# Mutating a nanobody against excinuclease ABC subunit C

The target is excinuclease ABC subunit C from Pseudomonadota, a protein of bacterial nucleotide excision repair. The sequence used here may represent a single domain.

Target sequence: MAFYVYMVMNPTTGALYIGHTDDISRRAHEHRHGLLPGWSRDHGCKKLVWYADFESRDAAKQREWQMKKWKRDWKLRQIAEDNPDGVDLYERLNW

Starting binder, a 113-residue nanobody (VHH): EVQLVESGGGVVQPGGSLRLSCVASRITFSLYWMAWYRQTPGNQRDWLATILGETVQRYADSVKGRFTVSRDNAKNTVYLQMNSLRPEDTALYYCRDATGDYWGQGTLVTVSS

The predicted pose of the binder on its target:
Amino acid sequence: MAFYVYMVMNPTTGALYIGHTDDISRRAHEHRHGLLPGWSRDHGCKKLVWYADFESRDAAKQREWQMKKWKRDWKLRQIAEDNPDGVDLYERLNW
Amino acid sequence: EVQLVESGGGVVQPGGSLRLSCVASRITFSLYWMAWYRQTPGNQRDWLATILGETVQRYADSVKGRFTVSRDNAKNTVYLQMNSLRPEDTALYYCRDATGDYWGQGTLVTVSS
């Protein structure tokens, strides 16, 4: 069973939201369609721009917490390193 | 609807330089995440460089140290400065809005002696 840390972005403003989940396909779908009330929906963060898998929920939560403390440039460097093409990674998850 | 127009291509000798421009001519989309690609006949487009946010840049190994991506948001323009050009750099060059998945029409660069 895998757990995930992910980032969704508003592609127009660059607003960035970080979360964790045990179902990346469902969570990405929910963000894409504005199904999750809160900051990310209010700021239009719909594009899945980064994610990584983890062996446990605690590992994912710890990584999420660390990444939320990163400077914005560090988050963007991680995104550009792993997703330089800028694709919506939801398309790779496409169910 | 977004239109991206590349320009600045041309014919140059090996070792020469060119600066390509990519102008976004429709609605304000973010020039926040832009990328350059190139394509030779019969091949898929190869990623070359990405600019993300104000300071984050990434380059393919084949162009690192020779090509530089930059932008001028006031002009809705992204640039690709190409130095130390080689015959293998001959290709049709495209810009792309990575956030909106839009492509330009391309500009041709020919490097020949």

Numbering is sequential along each chain and follows no antibody scheme. The site on the target combines a helical face from R72 to E81, a loop from N83 to G86, and a patch of strand and loop containing M9, P11, T12, G14, K47 and V49.

The binder's CDR2 lies along the helix, CDR1 covers target M9, and CDR3 reaches target P11, K47 and D85. Framework residues Y37 and W47 meet target D85 and P84, respectively.

Each step mutates the template, meaning the best design so far. All structures and binding outcomes here are computed predictions, with no experiments behind them.

## Step 1: W33Y+R96L+A98E

Introduced into this binder, W33Y+R96L+A98E is a large setback for predicted binding. In the template, W33 rests against target M9, V49, I79, N83 and G86, while R96 hydrogen-bonds to the target's D85 backbone. The variant cannot be placed reliably, but a smaller ring, the loss of that bond and a new acid near D85 could all contribute.

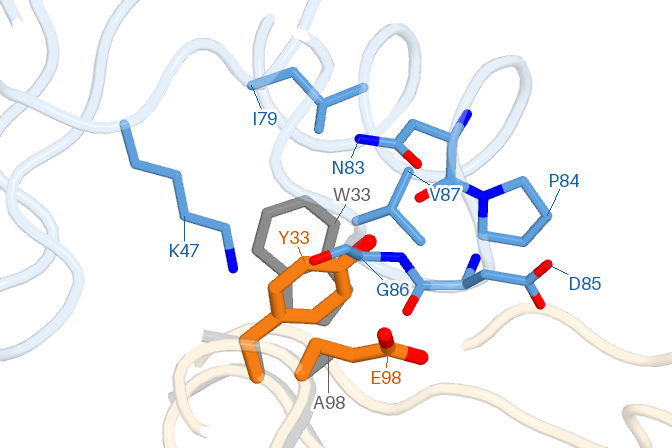
W33Y and A98E, overlaid on the template's pose near target K47, I79 and D85, with old side chains gray, new ones orange and target residues blue. Here and below, any dashes link polar atoms that lie close in one sampled model; the text counts only contacts that most of the models share.

## Step 2: Y32K+G53D+V56A

Y32K+G53D+V56A pushes predicted binding sharply downward. Binder Y32 normally touches target M9 and G14 and hydrogen-bonds to R72, while binder V56 covers target L76 and R77. No dependable pose emerges. Lysine may be repelled by R72, and alanine may cover too little of the helix.

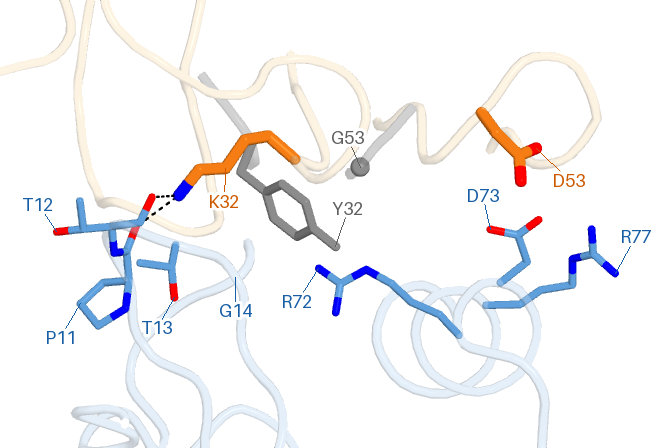
Y32K and G53D, with target G14, R72, D73 and R77.

## Step 3: F29R+T99N+G100F

After F29R+T99N+G100F, the binder is predicted to hold the target far more tightly than the template does. R29 reaches target T12, whereas F29 had no lasting contact. N99 preserves threonine's packing and hydrogen bond at target P11, and now bonds to target K47 through its side chain instead of its backbone. F100 lies against target P11 and T12, where glycine only grazed K47.

Fuller coverage of this loop plausibly explains the gain, since aromatic rings pack well on proline, but no mutation can be credited alone. All three enter the template.

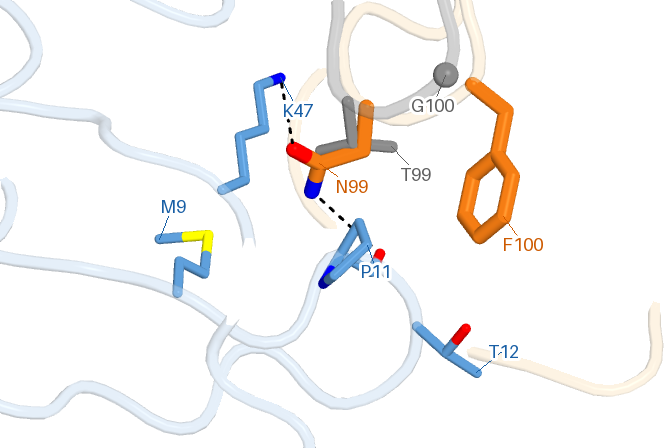
T99N and G100F beside target P11, T12 and K47.

## Step 4: W33Q+N99F

The predicted call on W33Q+N99F is greatly reduced binding. Glutamine lacks the broad ring that W33 sets against target M9, V49 and I79, and phenylalanine cannot make N99's side-chain hydrogen bonds. Either loss could matter, though there is no trustworthy pose to check.

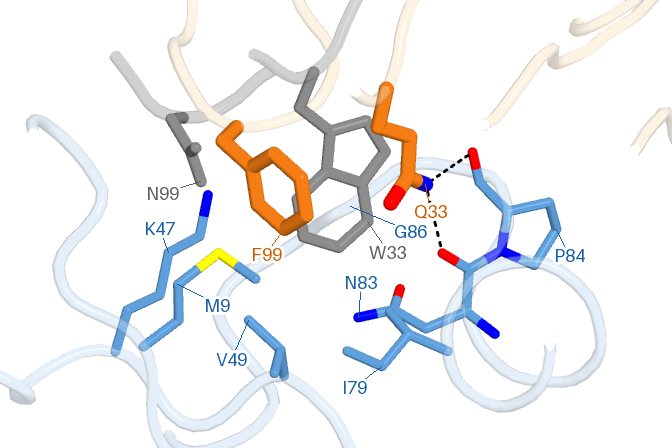
W33Q and N99F among target M9, K47, V49 and I79.

## Step 5: R29F+Y32R+F100H

As I read the prediction, R29F+Y32R+F100H is a loss for binding. Restoring F29 gives up its position's contact with target T12, and H100 only brushes the loop that F100 covered. R32 skims target T13, abandoning tyrosine's contacts with M9, G14, R72 and L76. Thinner packing across this region is the likely cause.

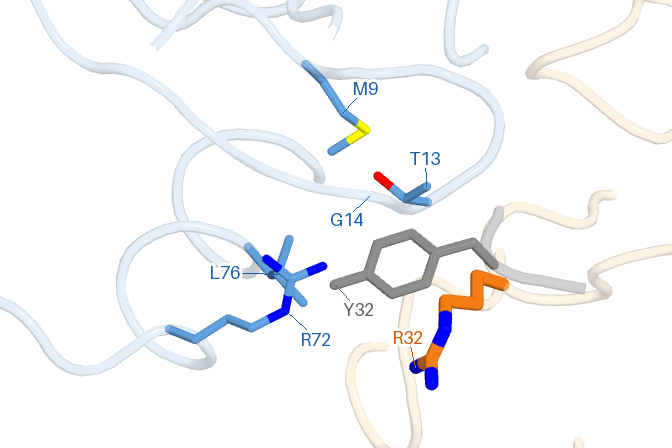
Y32R with target M9, T13, G14 and R72.

## Step 6: G53S+A98G

In this template, G53S+A98G is a major setback for computed binding. S53 gains a hydrogen bond to target D73, where glycine only grazed L76, and binder V56 also meets D73. G98 keeps the backbone bond to target K47 but loses alanine's packing on G86, and binder Y32 loses its bond to target R72. These mixed changes do not readily explain so large a drop.

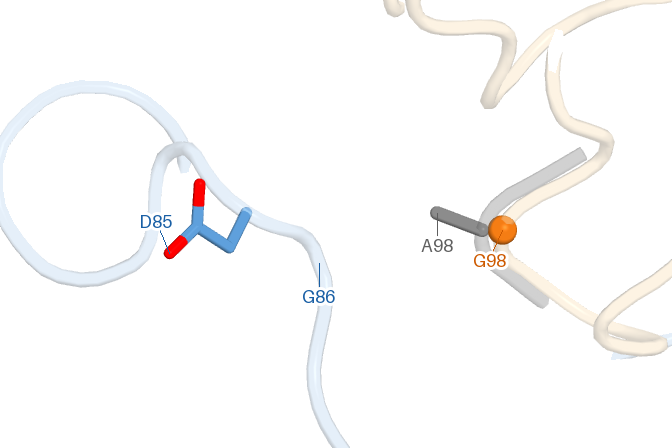
A98G next to target D85 and G86.

## Step 7: L52I+V56K

Basically, L52I+V56K drives modelled binding far down. In the template, L52 fits against target L76, I79 and A80, with binder V56 alongside. The variant's placement is uncertain. Isoleucine branches nearer the backbone and may fit this surface poorly, while lysine would bring positive charge toward target R77.

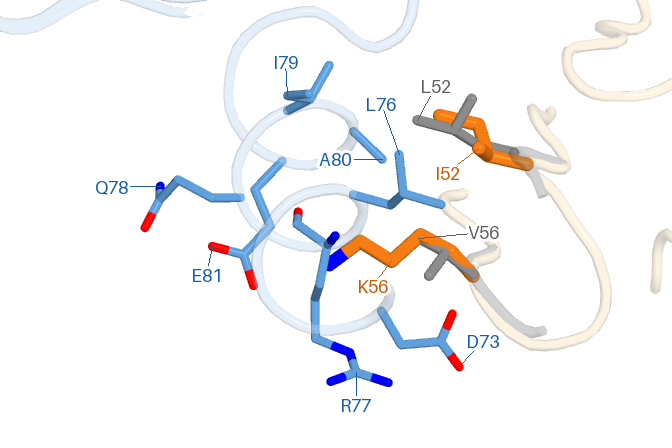
V56K and L52I, overlaid on the template's pose, with target L76, R77, I79 and A80.

## Step 8: Y32R+A98S

After Y32R+A98S, the binder is expected to hold on more loosely than the template. R32 hydrogen-bonds to the target backbone at T12 and T13, but leaves M9 and L76 and sits near the positive R72. S98 retains alanine's contacts and adds a bond to the target's D85 backbone. Repulsion and lost nonpolar packing may outweigh the new hydrogen bonds, which must compete with water.

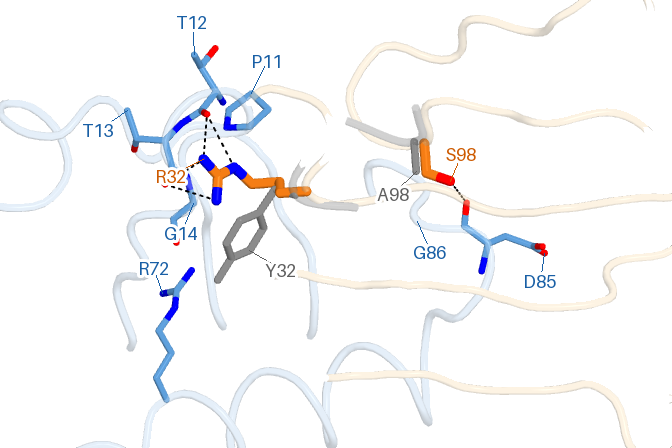
Y32R and A98S with target T12, T13, R72 and D85.

## Step 9: R96G+N99E

For R96G+N99E, the prediction is much weaker binding. Glycine removes the side chain that bonded to the target's D85 backbone. Glutamate might pair with target K47, but cannot donate a hydrogen bond to the P11 backbone as asparagine can. Without a reliable pose, both explanations remain tentative.

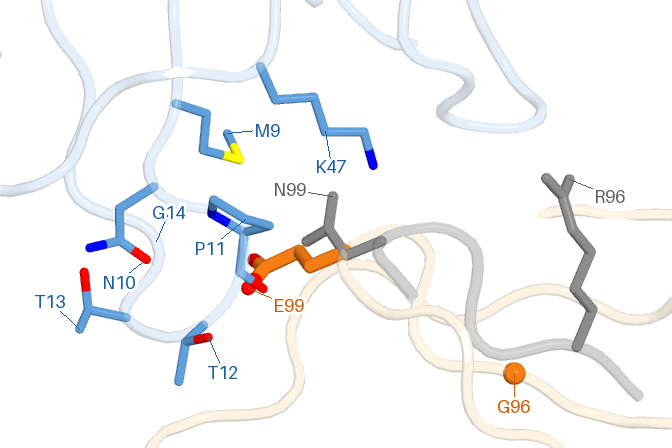
N99E and R96G, with target M9, P11 and K47.

## Step 10: Y32K+L52F+N99G

The way I see it, Y32K+L52F+N99G is a heavy loss for predicted binding. K32 trades tyrosine's contacts for a salt bridge to target D73, F52 exchanges target I79 for R77, and G99 loses the bonds to target P11 and K47.

The whole binder shifts, separating its R29 from target T12, T55 from target D73 and V56 from target L76. The salt bridge apparently cannot repay this wider disruption.

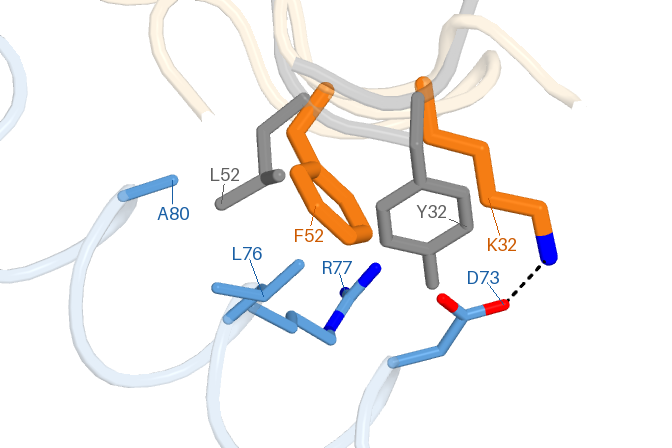
L52F and Y32K near target D73, L76 and R77, with the old binder overlaid on the new pose.

## Step 11: Y32H+N99L

Introduced together, Y32H+N99L is a severe setback for modelled binding. Histidine offers target M9 a smaller, more polar ring than tyrosine. Leucine is about the size of asparagine but lacks the amide that bonds to target P11 and K47. No convincing pose is available to tell these effects apart.

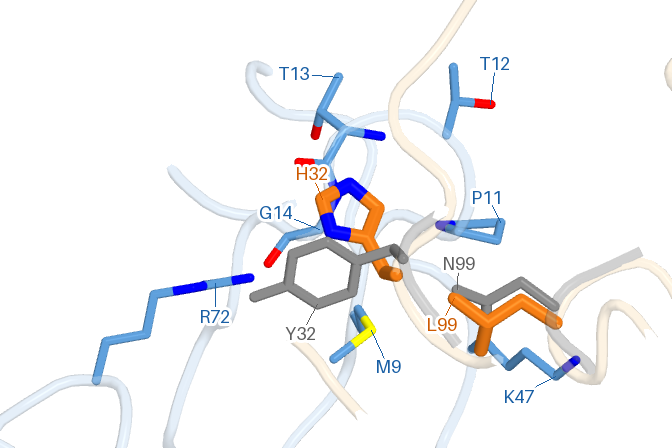
Y32H and N99L amid target M9, P11, K47 and R72.

## Step 12: Y32L+L52Y

Y32L+L52Y sends predicted binding steeply downward. Leucine replaces the ring beside target M9 and G14, while tyrosine brings bulk and a hydroxyl to where L52 met target L76, I79 and A80. Crowding at the helix is plausible, although the complex cannot be modelled with confidence.

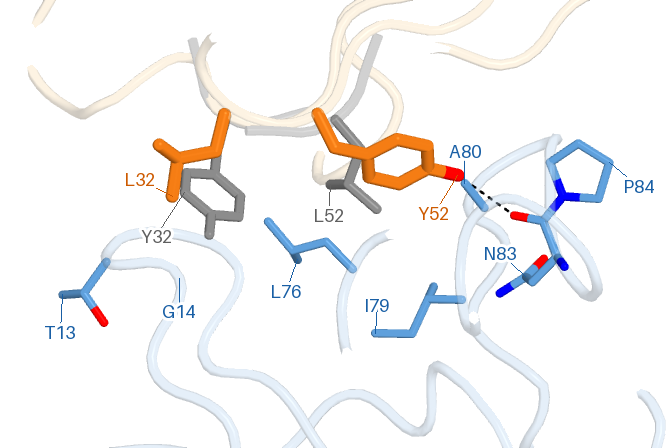
L52Y and Y32L with target G14, L76, I79 and A80.

## Step 13: W33F+R58K+N99D

After W33F+R58K+N99D, the binder's computed grip is looser than the template's. F33 keeps target I79 and G86 but no longer reaches M9, V49 or N83. K58 retains arginine's packing and adds a salt bridge to target E81. D99 forms another with target K47, but loses the bond to the P11 backbone. The charge pairs seem to be worth less than the contacts surrendered.

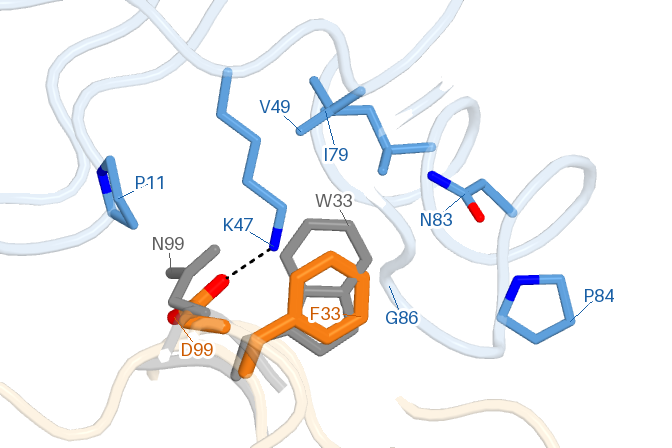
W33F and N99D with target P11, K47, V49 and I79.

## Step 14: Y32D+L52Y+G53Y

The predicted call on Y32D+L52Y+G53Y is a large reduction in binding. Aspartate puts a charge where tyrosine covered target M9, and bulky rings replace leucine and glycine next to target L76. The helix may leave no room for them, but the variant yields no credible pose to show it.

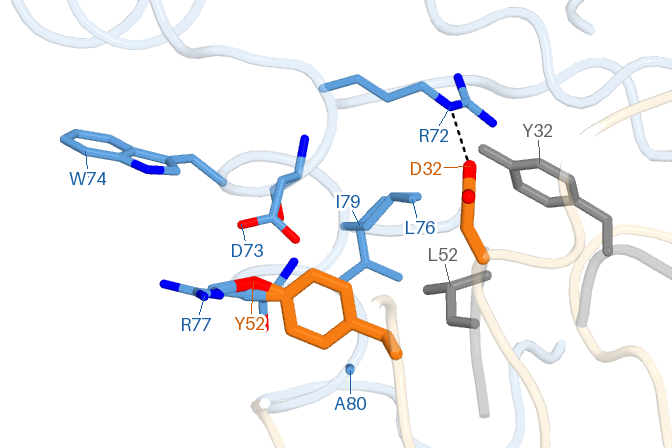
L52Y and Y32D with target R72, L76, I79 and A80.

## Step 15: Q57T+R58Q

As I read it, Q57T+R58Q is a gain for predicted binding. Position 57 makes no persistent contact before or after, and Q58 lies against target A80 and E81 just as arginine did. Binder V56 picks up target D73, but that also happened in weaker variants, so the contacts leave the gain unexplained. Both mutations join the template.

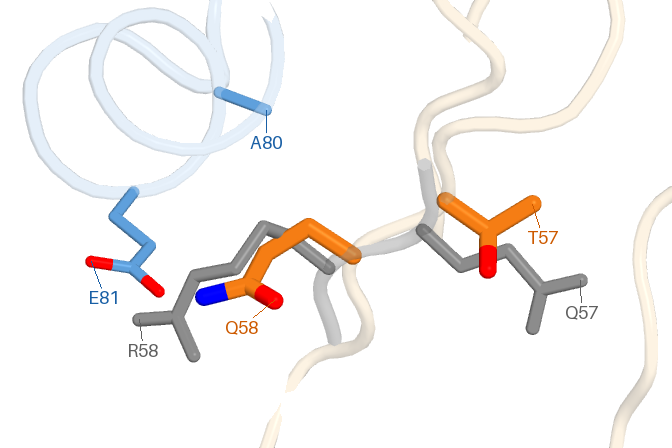
R58Q and Q57T with target A80 and E81.

## Step 16: L31I+Y32L

Introduced into this template, L31I+Y32L is an improvement for predicted binding. Neither residue at 31 steadily engages the target. L32 only brushes target M9, P11, G14 and R72, giving up tyrosine's packing and hydrogen bond, and binder W33 loses target N83.

The contacts do not account for the gain, but the bond to target R72 appears dispensable. The result also casts suspicion on L52Y in step 12, although the templates differ. Both mutations are carried forward.

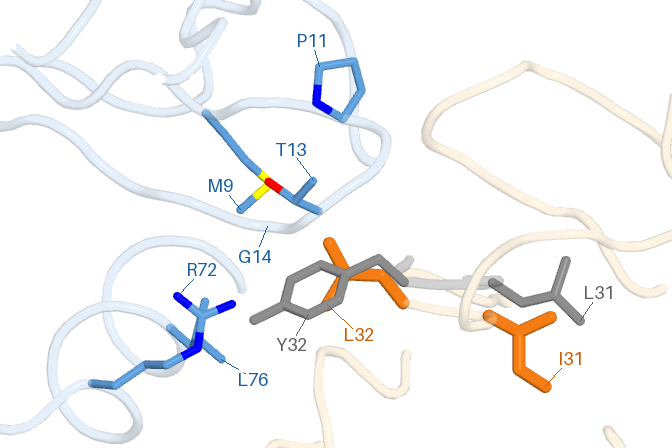
Y32L and L31I with target M9, P11, G14 and R72.

## Step 17: V56L+N99M

V56L+N99M pushes computed binding a long way down. L56 keeps target L76 and R77 but loses D73. M99 rests on target M9 and P11 and bonds to K47 through its own backbone, giving up asparagine's side-chain bonds. Binder W33, L52 and T55 lose target M9, I79 and D73, respectively, suggesting that the longer side chains unsettle the wider fit. The template stays unchanged.

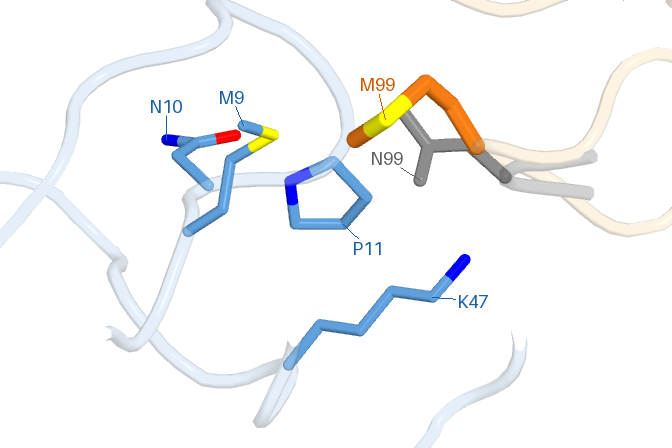
N99M beside target M9, P11 and K47.

## The best design and what the target favors

The best design comes from step 16 and carries F29R+L31I+Y32L+Q57T+R58Q+T99N+G100F. It is predicted to bind far better than the starting nanobody, and its interface is modelled with confidence.

Final sequence: EVQLVESGGGVVQPGGSLRLSCVASRITRSILWMAWYRQTPGNQRDWLATILGETVTQYADSVKGRFTVSRDNAKNTVYLQMNSLRPEDTALYYCRDANFDYWGQGTLVTVSS

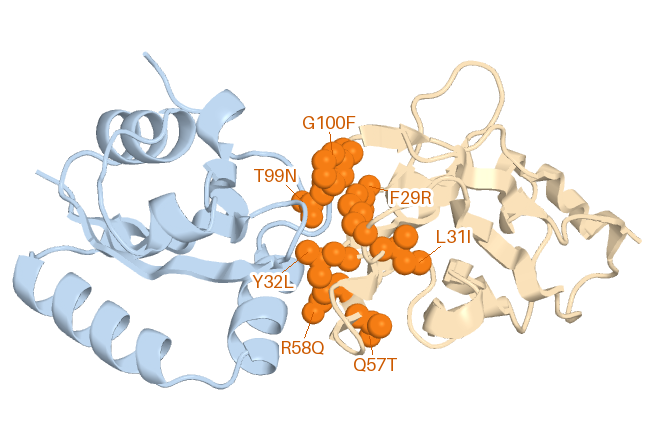
The final complex, with the target pale blue, the binder pale orange and side chains that differ from the start as orange spheres.

Because mutations always came in groups, preferences at individual positions are inferences. At the center, the predictions favor a broad aromatic side chain, binder W33, over target M9, V49 and I79. Along the helix they favor the binder's modestly sized aliphatic L52 and V56, glycine at 53, a T55 hydroxyl for target D73, and neutral Q58 together with T57. Binder Y37, W47, T50 and R96 hold target P84 and D85, though of these only R96 was varied.

Around target P11 and T12, the predictions favor packing from binder R29 and aromatic F100, plus a short amide at 99 that can both donate and accept hydrogen bonds. Binder position 32 accepts a lightly touching leucine when paired with I31.

The predictions argue against shrinking binder W33, removing R96, placing charge at 32, adding bulk at 52, 53 or 56, or replacing N99. They favor preserving the existing fit over adding a salt bridge or hydrogen bond at its expense.